# Binding the strand and helices of a HicB antitoxin

A lone tryptophan marks one end of the binding site on the target, a HicB family antitoxin from an alphaproteobacterial toxin-antitoxin system. The site also takes in an exposed strand and a largely hydrophobic helical surface.

Target sequence: MTAAFSNQKKLSLNIDAPLYSMLEKQAEESGVGLNDFIARLLTGAMDEWNDYCDTLRRLSDDGDRSRRVCLK

Starting 87-residue minibinder: NNNNAGGGSVVLEIVMEVKGDMSESEARIIVTLALTRLANIAIPNRDDETISAILSAMRQLASEMEDEDIRAPAIARIEDVERRAAA

Co-folded model of the target and the binder:
């Protein structure tokens, strides 16, 4: 497929100390840095979301229809 | 710089590399799905403080989703985590 131009999406999230500690523990158990662990989580989550949208598109695409559920 | 007030909170700045355009709501559901993966670890361990922190983050994200087609699945994930945590 064509390599798309990449962009960055930023968001800020307030998290409480217990969640931050869990992230550190999970990264340590995986043998990677915190940033790498979070990146792995997000990659898996992106794949999950794309699969969900593709499934909805397949279920809504019935012949000559031009609309998909995830586009609503 | 963290651990400043014992039981405080921190701001995470999350940067995602995306192909093409990603809406603000899409960015938030992706983080919500990542948080659900963490909840799947915390619930069997009965780590109530961490579960509450995860739910708080999920609720913040859902409150900022303007796309109803994305917010509804986010709310469903929150409710599932709440149900499993209360079991």
């Amino acid at each position: 497929m064509t390599a798309a131009f990449s962009n960055q999406k930023k968001l800020s999230l307030n998290i409480d100390a217990p969640l931050y500690s869990m992230l550190e523990k999970q990264a340590e158990e995986s043998g990677v840095g915190l940033n790498d662990f979070i990146a792995r989580l997000l990659t898996g989550a992106m794949d999950e979301w794309n699969d969900y949208c593709d499934t909805l598109r397949r279920l809504s695409d019935d012949g000559d229809r031009s609309r998909r559920v995830c586009l609503k | 710089n963290n651990n400043n007030a014992g039981g405080g909170s921190v701001v995470l700045e999350i940067v995602m590399e995306v192909k093409g355009d990603m809406s603000e709501s899409e960015a938030r559901i992706i983080v919500t799905l990542a948080l659900t993966r963490l909840a799947n670890i915390a619930i069997p361990n009965r780590d109530d403080e961490t579960i509450s922190a995860i739910l708080s983050a999920m609720r913040q994200l859902a409150s900022e989703m303007e796309d109803e087609d994305i917010r509804a699945p986010a709310i469903a994930r929150i409710e599932d985590v709440e149900r499993r945590a209360a079991a």

All structures and effects described here came from comparing computed models, and none was measured. The binder paired its strand with the target's and laid three helices against the rest of the site. This design was the initial lead, and substitutions were carried forward only where stated. Three-letter residue names refer to the target unless marked as the binder's.

## The hydrophobic core and the paired strands

The first candidate changed lysine 19 to proline and alanine 34 to glutamine. The lysine had grazed Phe5, and the alanine, in helix 1, had rested on Leu41. The predicted binding verdict was strongly unfavorable. Glutamine reached Leu42 and hydrogen-bonded to the Leu41 backbone, but binder Arg37 and Leu38 both lost Leu41, suggesting that the longer side chain wedged the helices apart.

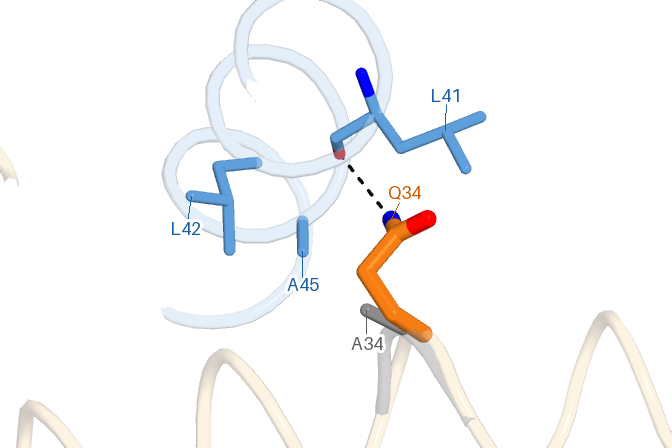
Alanine 34 to glutamine beside Leu41, Leu42 and Ala45, with the old side chain gray, the new one orange and target residues blue. Here and below, any dashes link polar atoms that lie close in one sampled model; the text follows the consensus of the predictions, so the two can differ.

Next came arginine 28 to alanine in helix 1 and leucine 61 to histidine in helix 2. The arginine had brushed Leu11, while the leucine had packed against Leu13. The pair was modelled as unfavorable for binding. Alanine made no lasting contact and histidine only skimmed Ser12 and Asn14, so lost hydrophobic cover for Leu13 was a plausible cause.

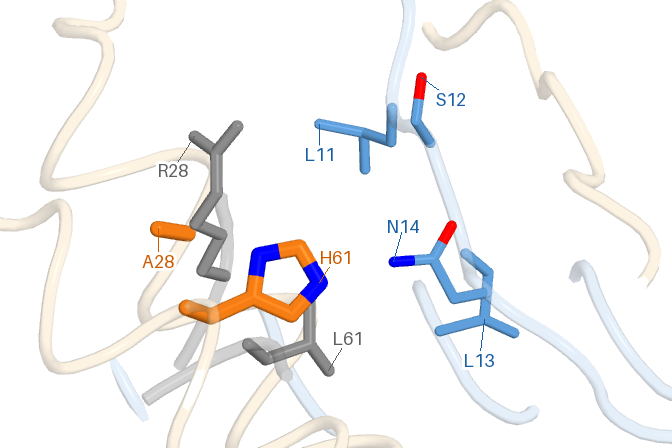
Leucine 61 to histidine and arginine 28 to alanine, with Leu11 through Asn14.

Valine 18 to isoleucine and isoleucine 41 to tyrosine altered a loop contact with Asn7 and a helix 1 contact with Met22 and Gln26. The binder was expected to bind about as well as before. Both larger residues kept those partners, suggesting spare room at these edges.

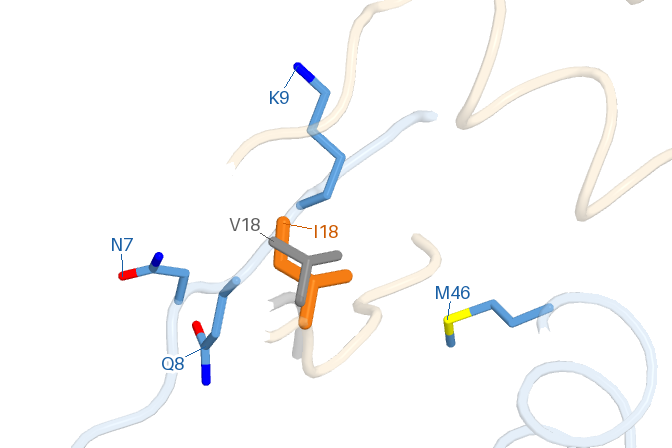
Valine 18 to isoleucine, with Asn7, Gln8, Lys9 and Met46.

Isoleucine 14 to valine changed a strand residue paired with Leu11, and proline 73 to arginine changed a helix 3 residue just within reach of Tyr52. In the models, this seemed to help binding. Valine kept the backbone hydrogen bond and added Leu42, while arginine lay against Tyr52, as its long, flat-tipped side chain often does with aromatic rings. Either could explain the gain, and both passed into the current lead.

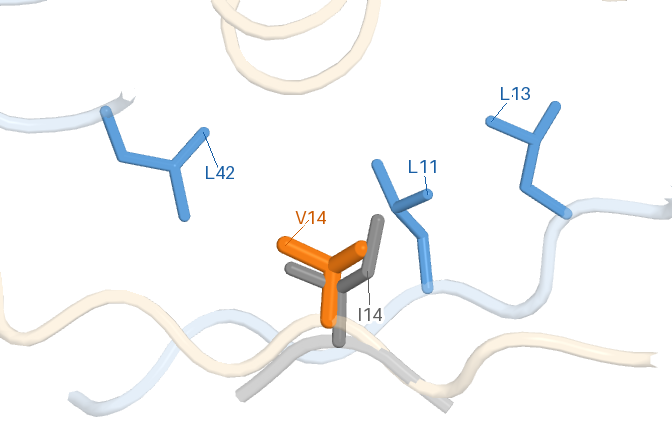
Isoleucine 14 to valine, with Leu11, Leu13 and Leu42.

Glutamate 17 to lysine, on the strand, accompanied isoleucine 30 to valine in helix 1. The glutamate had hydrogen-bonded to Gln8, and the isoleucine had touched Ala45, Met46 and Trp49. For predicted binding, the pair was inconsequential. Valine retained those hydrophobic partners, and the lost Gln8 bond appeared dispensable.

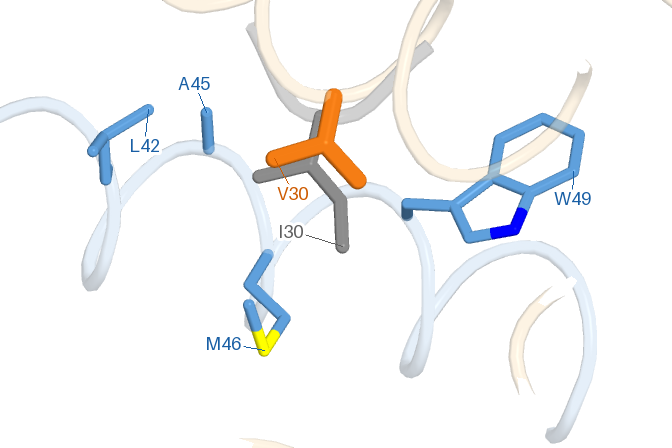
Isoleucine 30 to valine, with Leu42, Ala45, Met46 and Trp49.

Serine 9 to valine replaced a strand residue loosely touching Ile15 and Asp16, while glutamate 24 to aspartate shortened the salt-bridge partner of Lys9. The computed verdict was neutral. Valine met Asn14, and aspartate preserved the bridge, presumably because the charge was unchanged.

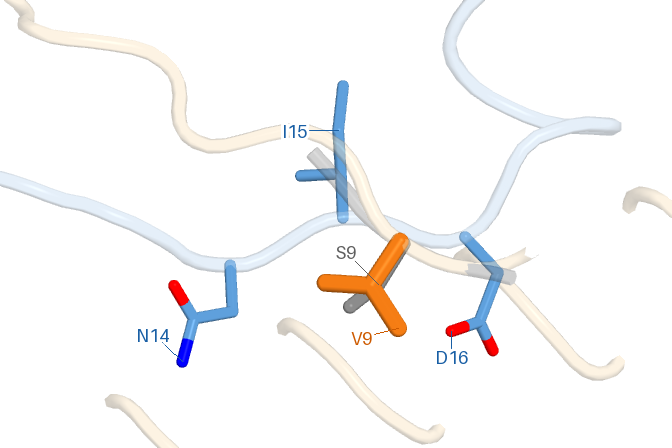
Serine 9 to valine, with Asn14, Ile15 and Asp16.

Valine 14 to glutamate and alanine 42 to tryptophan followed. The valine had sat against Leu11 and Leu42, and the helix 1 alanine against Met22. This candidate was predicted to be highly unfavorable for binding. Glutamate kept the backbone pairing but shifted against Ile38, probably burying a charge at a cost. Tryptophan, spanning Met22 and Gln26, may also have been too bulky.

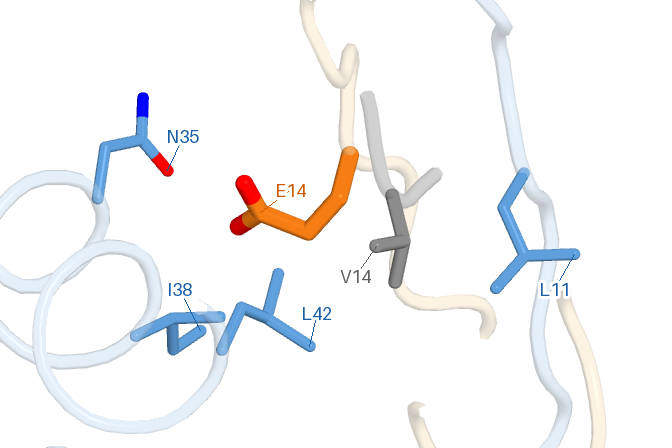
Valine 14 to glutamate, with Leu11, Asn35, Ile38 and Leu42.

## Helix 1 and the rim of the site

Valine 31 to isoleucine and alanine 34 to tyrosine enlarged residues resting on Leu11 and Leu41, respectively. The binder was expected to bind far worse. Those contacts survived, but binder Arg37 lost Leu41 and binder Leu38 lost Phe37. The resemblance to the glutamine candidate pointed to crowding at position 34.

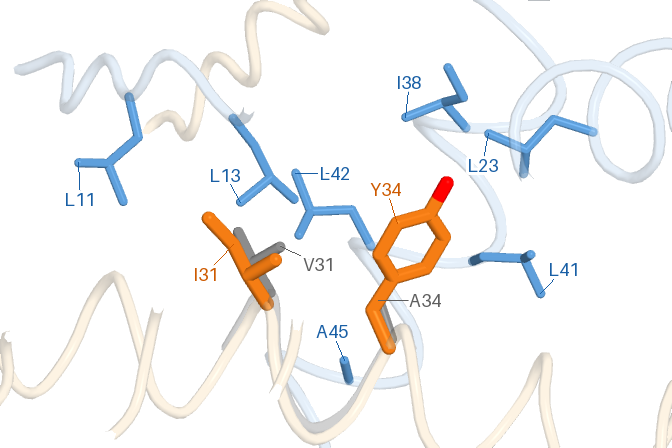
Alanine 34 to tyrosine and valine 31 to isoleucine, with Leu11, Leu41 and their neighbors.

Arginine 28 to methionine and glutamate 49 to glutamine altered a faint contact with Leu11 and a helix 2 contact with Pro18. They seemed not to matter for modelled binding. Methionine settled onto Leu11, though losses along the strand may have offset this. Glutamine kept Pro18, a contact that apparently needed no charge.

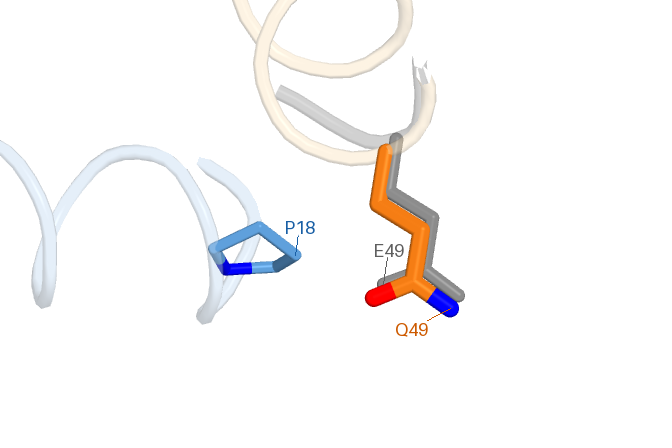
Glutamate 49 to glutamine beside Pro18.

One candidate combined serine 9 to lysine, isoleucine 29 to methionine, leucine 33 to histidine and alanine 34 to methionine. Serine had lain near Asp16, isoleucine on Trp49, leucine across Ala45, Glu48 and Trp49, and alanine on Leu41. For predicted binding, the set was very harmful. Lysine bridged to Asp16 and histidine hydrogen-bonded to Glu48, but histidine left Trp49. Bulk at position 34 was again a suspect, though it was not tested alone.

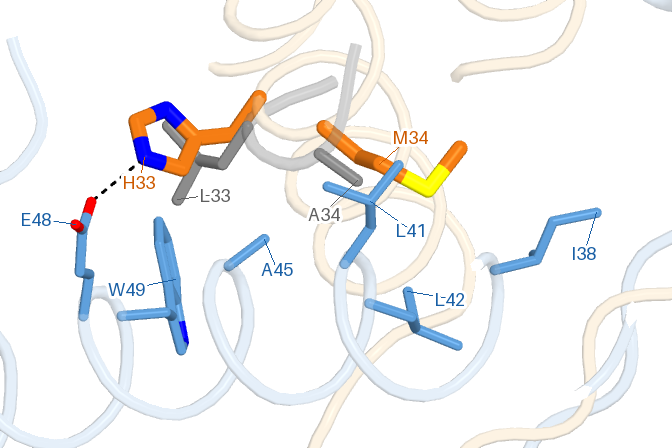
Leucine 33 to histidine and alanine 34 to methionine, with Leu41, Leu42, Glu48 and Trp49.

Isoleucine 29 to valine and glutamate 49 to isoleucine changed residues touching Trp49 and Pro18, respectively. The modelled verdict was neutral. Both contacts persisted, suggesting that neither demanded an exact shape.

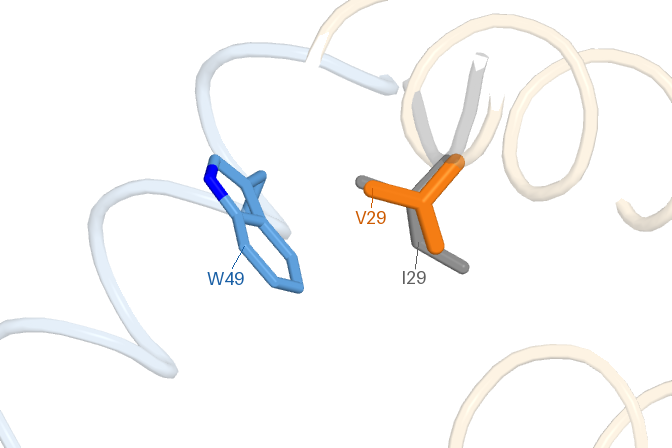
Isoleucine 29 to valine beside Trp49.

Valine 11 to threonine, glutamate 17 to lysine, aspartate 21 to proline and serine 56 to arginine came together. Valine had skimmed Ser12 through Asn14, glutamate had bonded to Gln8, the loop aspartate had lacked a stable partner, and serine had brushed Asp16 from helix 2. The combination was computed to be favorable for binding. Lysine gave up Gln8, but threonine hydrogen-bonded to Asn14 and arginine formed a salt bridge with Asp16. These polar pairs may have helped, as may a loop stiffened by proline. All four substitutions joined the current lead.

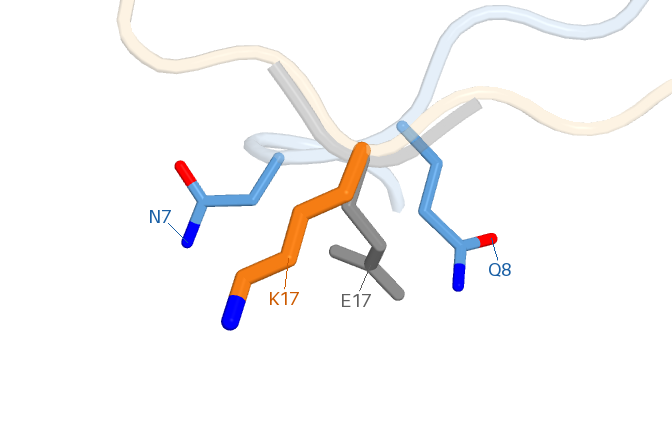
Glutamate 17 to lysine, with Asn7 and Gln8.

Next were leucine 33 to lysine, arginine 37 to tryptophan, leucine 38 to glutamate and isoleucine 70 to methionine. Positions 33 and 70 had both touched Trp49, the arginine had bridged to Glu48, and position 38 had nestled among Met22, Leu23, Phe37 and Leu41. The binder was predicted to bind much worse. Lysine took over the Glu48 bridge but left Trp49, and tryptophan lacked arginine's hydrogen bond to the Gly44 backbone. Glutamate bonded to Gln26, yet its charge probably suited the hydrophobic pocket poorly.

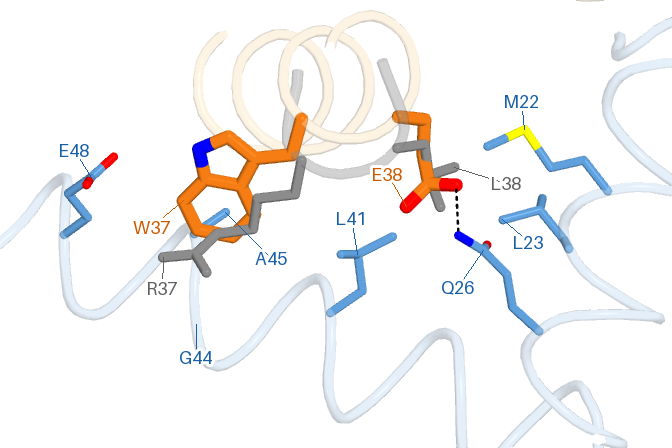
Leucine 38 to glutamate and arginine 37 to tryptophan, with Met22, Gln26, Leu41 and Glu48.

## Helix 2 and its neighbors

Glutamate 24 to methionine, leucine 35 to valine, alanine 42 to serine and leucine 61 to glutamate replaced residues contacting Lys9, Leu19 (lightly), Met22 and Leu13, in that order. In the models, this seemed to hurt binding severely. The binder could not be placed reliably, so no contacts could explain the result. A charge facing Leu13 was one possible cause.

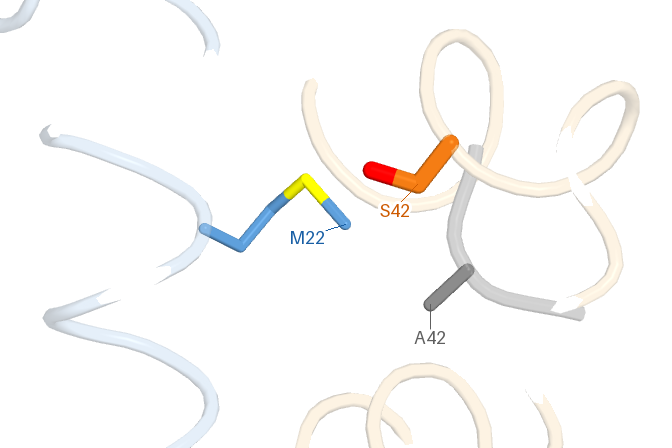
Alanine 42 to serine beside Met22.

Another candidate carried glutamate 13 to arginine, valine 18 to proline, arginine 56 to serine and glutamine 60 to serine. Glutamate had grazed Lys10, valine had paired with the Asn7 backbone, arginine had bridged to Asp16, and glutamine had held no steady partner. For computed binding, the set was inconsequential. The new arginine sat near the like-charged Lys10, and both the Asn7 bond and the Asp16 bridge vanished. Neither looked essential, although a new hydrogen bond from binder Arg73 to Tyr52 may have compensated.

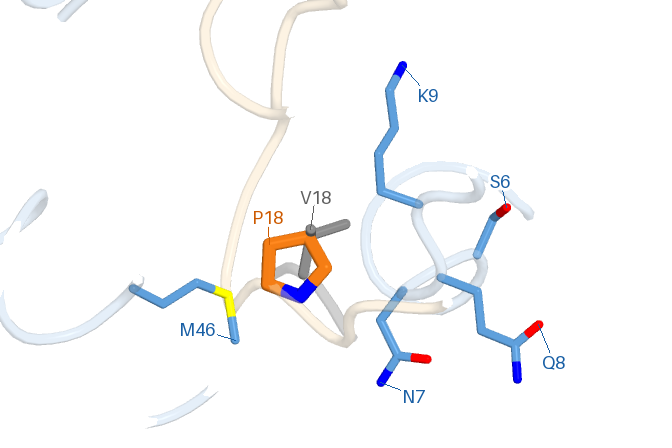
Valine 18 to proline, with Ser6 through Lys9 and Met46.

Isoleucine 54 to methionine and leucine 61 to phenylalanine changed the helix 2 residues covering Leu19 and Leu13. The predicted verdict was unfavorable. Both kept their partners and methionine added Met22, but binder Arg37 and Leu38 lost Leu41. The new shapes may have unsettled the fit of helix 1.

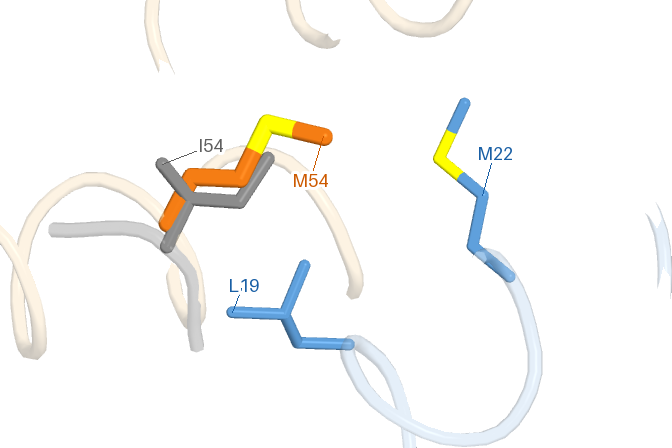
Isoleucine 54 to methionine, with Leu19 and Met22.

Serine 9 to leucine, glutamate 24 to arginine, leucine 33 to tyrosine and glutamate 49 to aspartate revisited residues beside Asp16, Lys9, Trp49 and Pro18, respectively. They were modelled as neutral for binding. Leucine leaned on Asp16, aspartate kept Pro18, and tyrosine still covered Ala45, Glu48 and Trp49. The Lys9 salt bridge disappeared, suggesting that it contributed little.

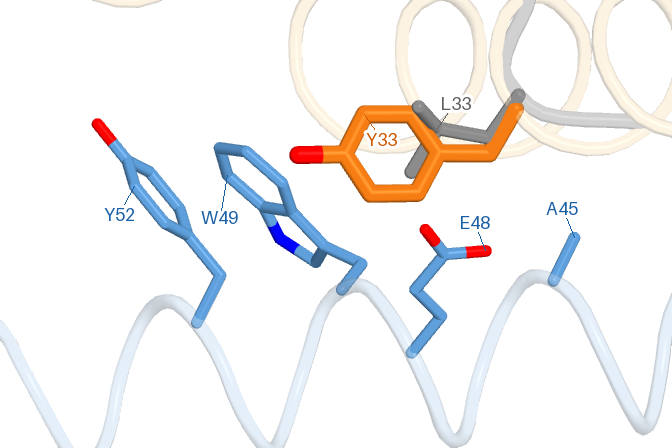
Leucine 33 to tyrosine, with Ala45, Glu48, Trp49 and Tyr52.

Lysine 17 to tyrosine was combined with threonine 50 to isoleucine, isoleucine 54 to phenylalanine and arginine 77 to asparagine. Lysine had brushed Asn7 and Met46, threonine had met Met22, isoleucine had covered Leu19, and arginine had bridged to Glu48 from helix 3. The binder was expected to bind far worse. Tyrosine reached Gln8 and the larger helix 2 residues spread over Pro18, Leu19 and Met22, but asparagine lost the bridge and binder Arg37 left Leu41. Crowding, the missing charge or both could have been responsible.

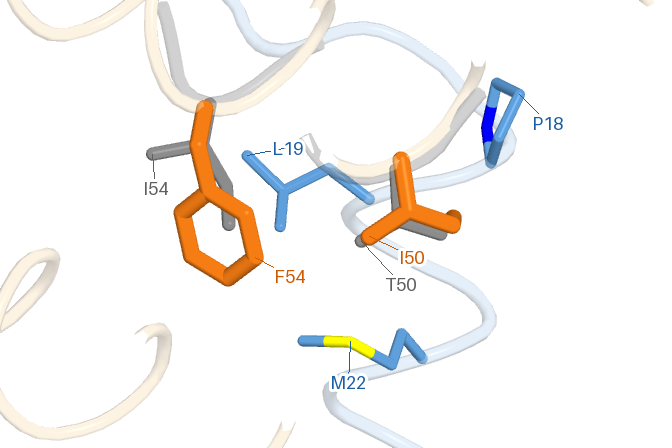
Threonine 50 to isoleucine and isoleucine 54 to phenylalanine, with Pro18, Leu19 and Met22.

Arginine 28 to lysine, isoleucine 30 to valine, valine 31 to alanine and isoleucine 54 to valine each trimmed a side chain. Positions 28 and 31 had touched Leu11, position 30 the Trp49 patch, and position 54 Leu19. This seemed to hurt predicted binding. Alanine scarcely reached Leu11, while the others kept their partners. Since valine 30 had been tolerated earlier, looser packing at 31 or 54 was the likelier cause.

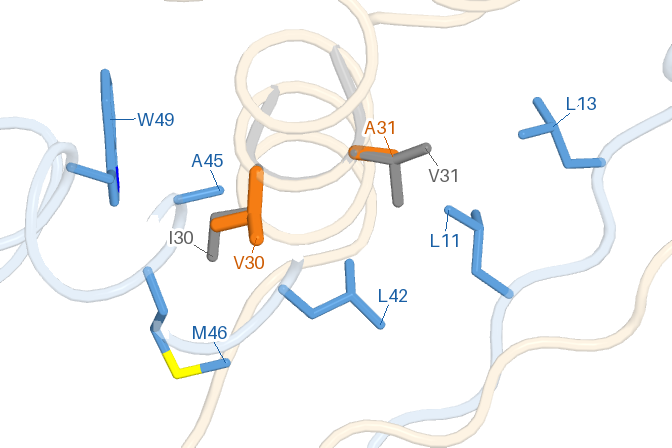
Isoleucine 30 to valine and valine 31 to alanine, with Leu11, Leu42, Met46 and Trp49.

## The whole interface

The best design carried valine 11 to threonine, isoleucine 14 to valine, glutamate 17 to lysine, aspartate 21 to proline, serine 56 to arginine and proline 73 to arginine. It was predicted to bind better than the start, with a confidently modelled interface.

Final sequence: NNNNAGGGSVTLEVVMKVKGPMSESEARIIVTLALTRLANIAIPNRDDETISAILRAMRQLASEMEDEDIRARAIARIEDVERRAAA

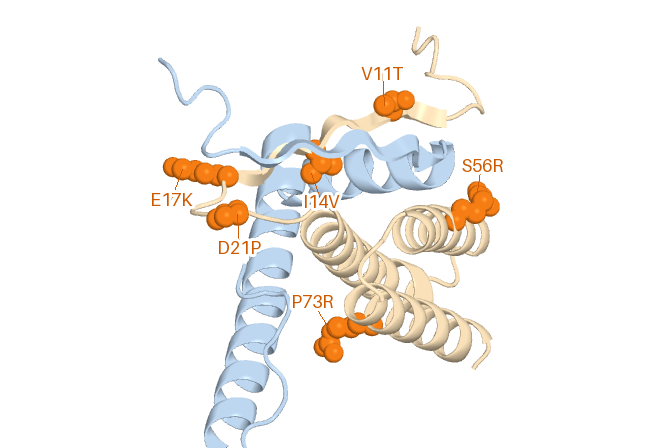
The final complex, with the target pale blue, the binder pale orange and side chains that differ from the start as orange spheres.

The predictions favored a binder strand paired along Asn7 to Ala17, backed by a closely fitted hydrophobic core. That meant valines at binder positions 14 and 31 near Leu42 and Leu11, a small alanine at 34 against Leu41, leucine at 38 in the Phe37 pocket, isoleucine at 54 on Leu19 and leucine at 61 on Leu13. Around this core, they favored hydrophobic cover for Trp49 from positions 29, 30 and 33, arginines at 37 and 77 facing Glu48, and arginine at 73 on Tyr52. Polar partners for Asn14 and Asp16 accompanied a gain, while binder positions 9, 24 and 49 tolerated variety.

Because substitutions came in groups, these individual preferences remained inferences. The predictions argued most against enlarging position 34, placing charges at 14, 38 or 61, and reshaping the core face of helix 2, even when such changes added contacts.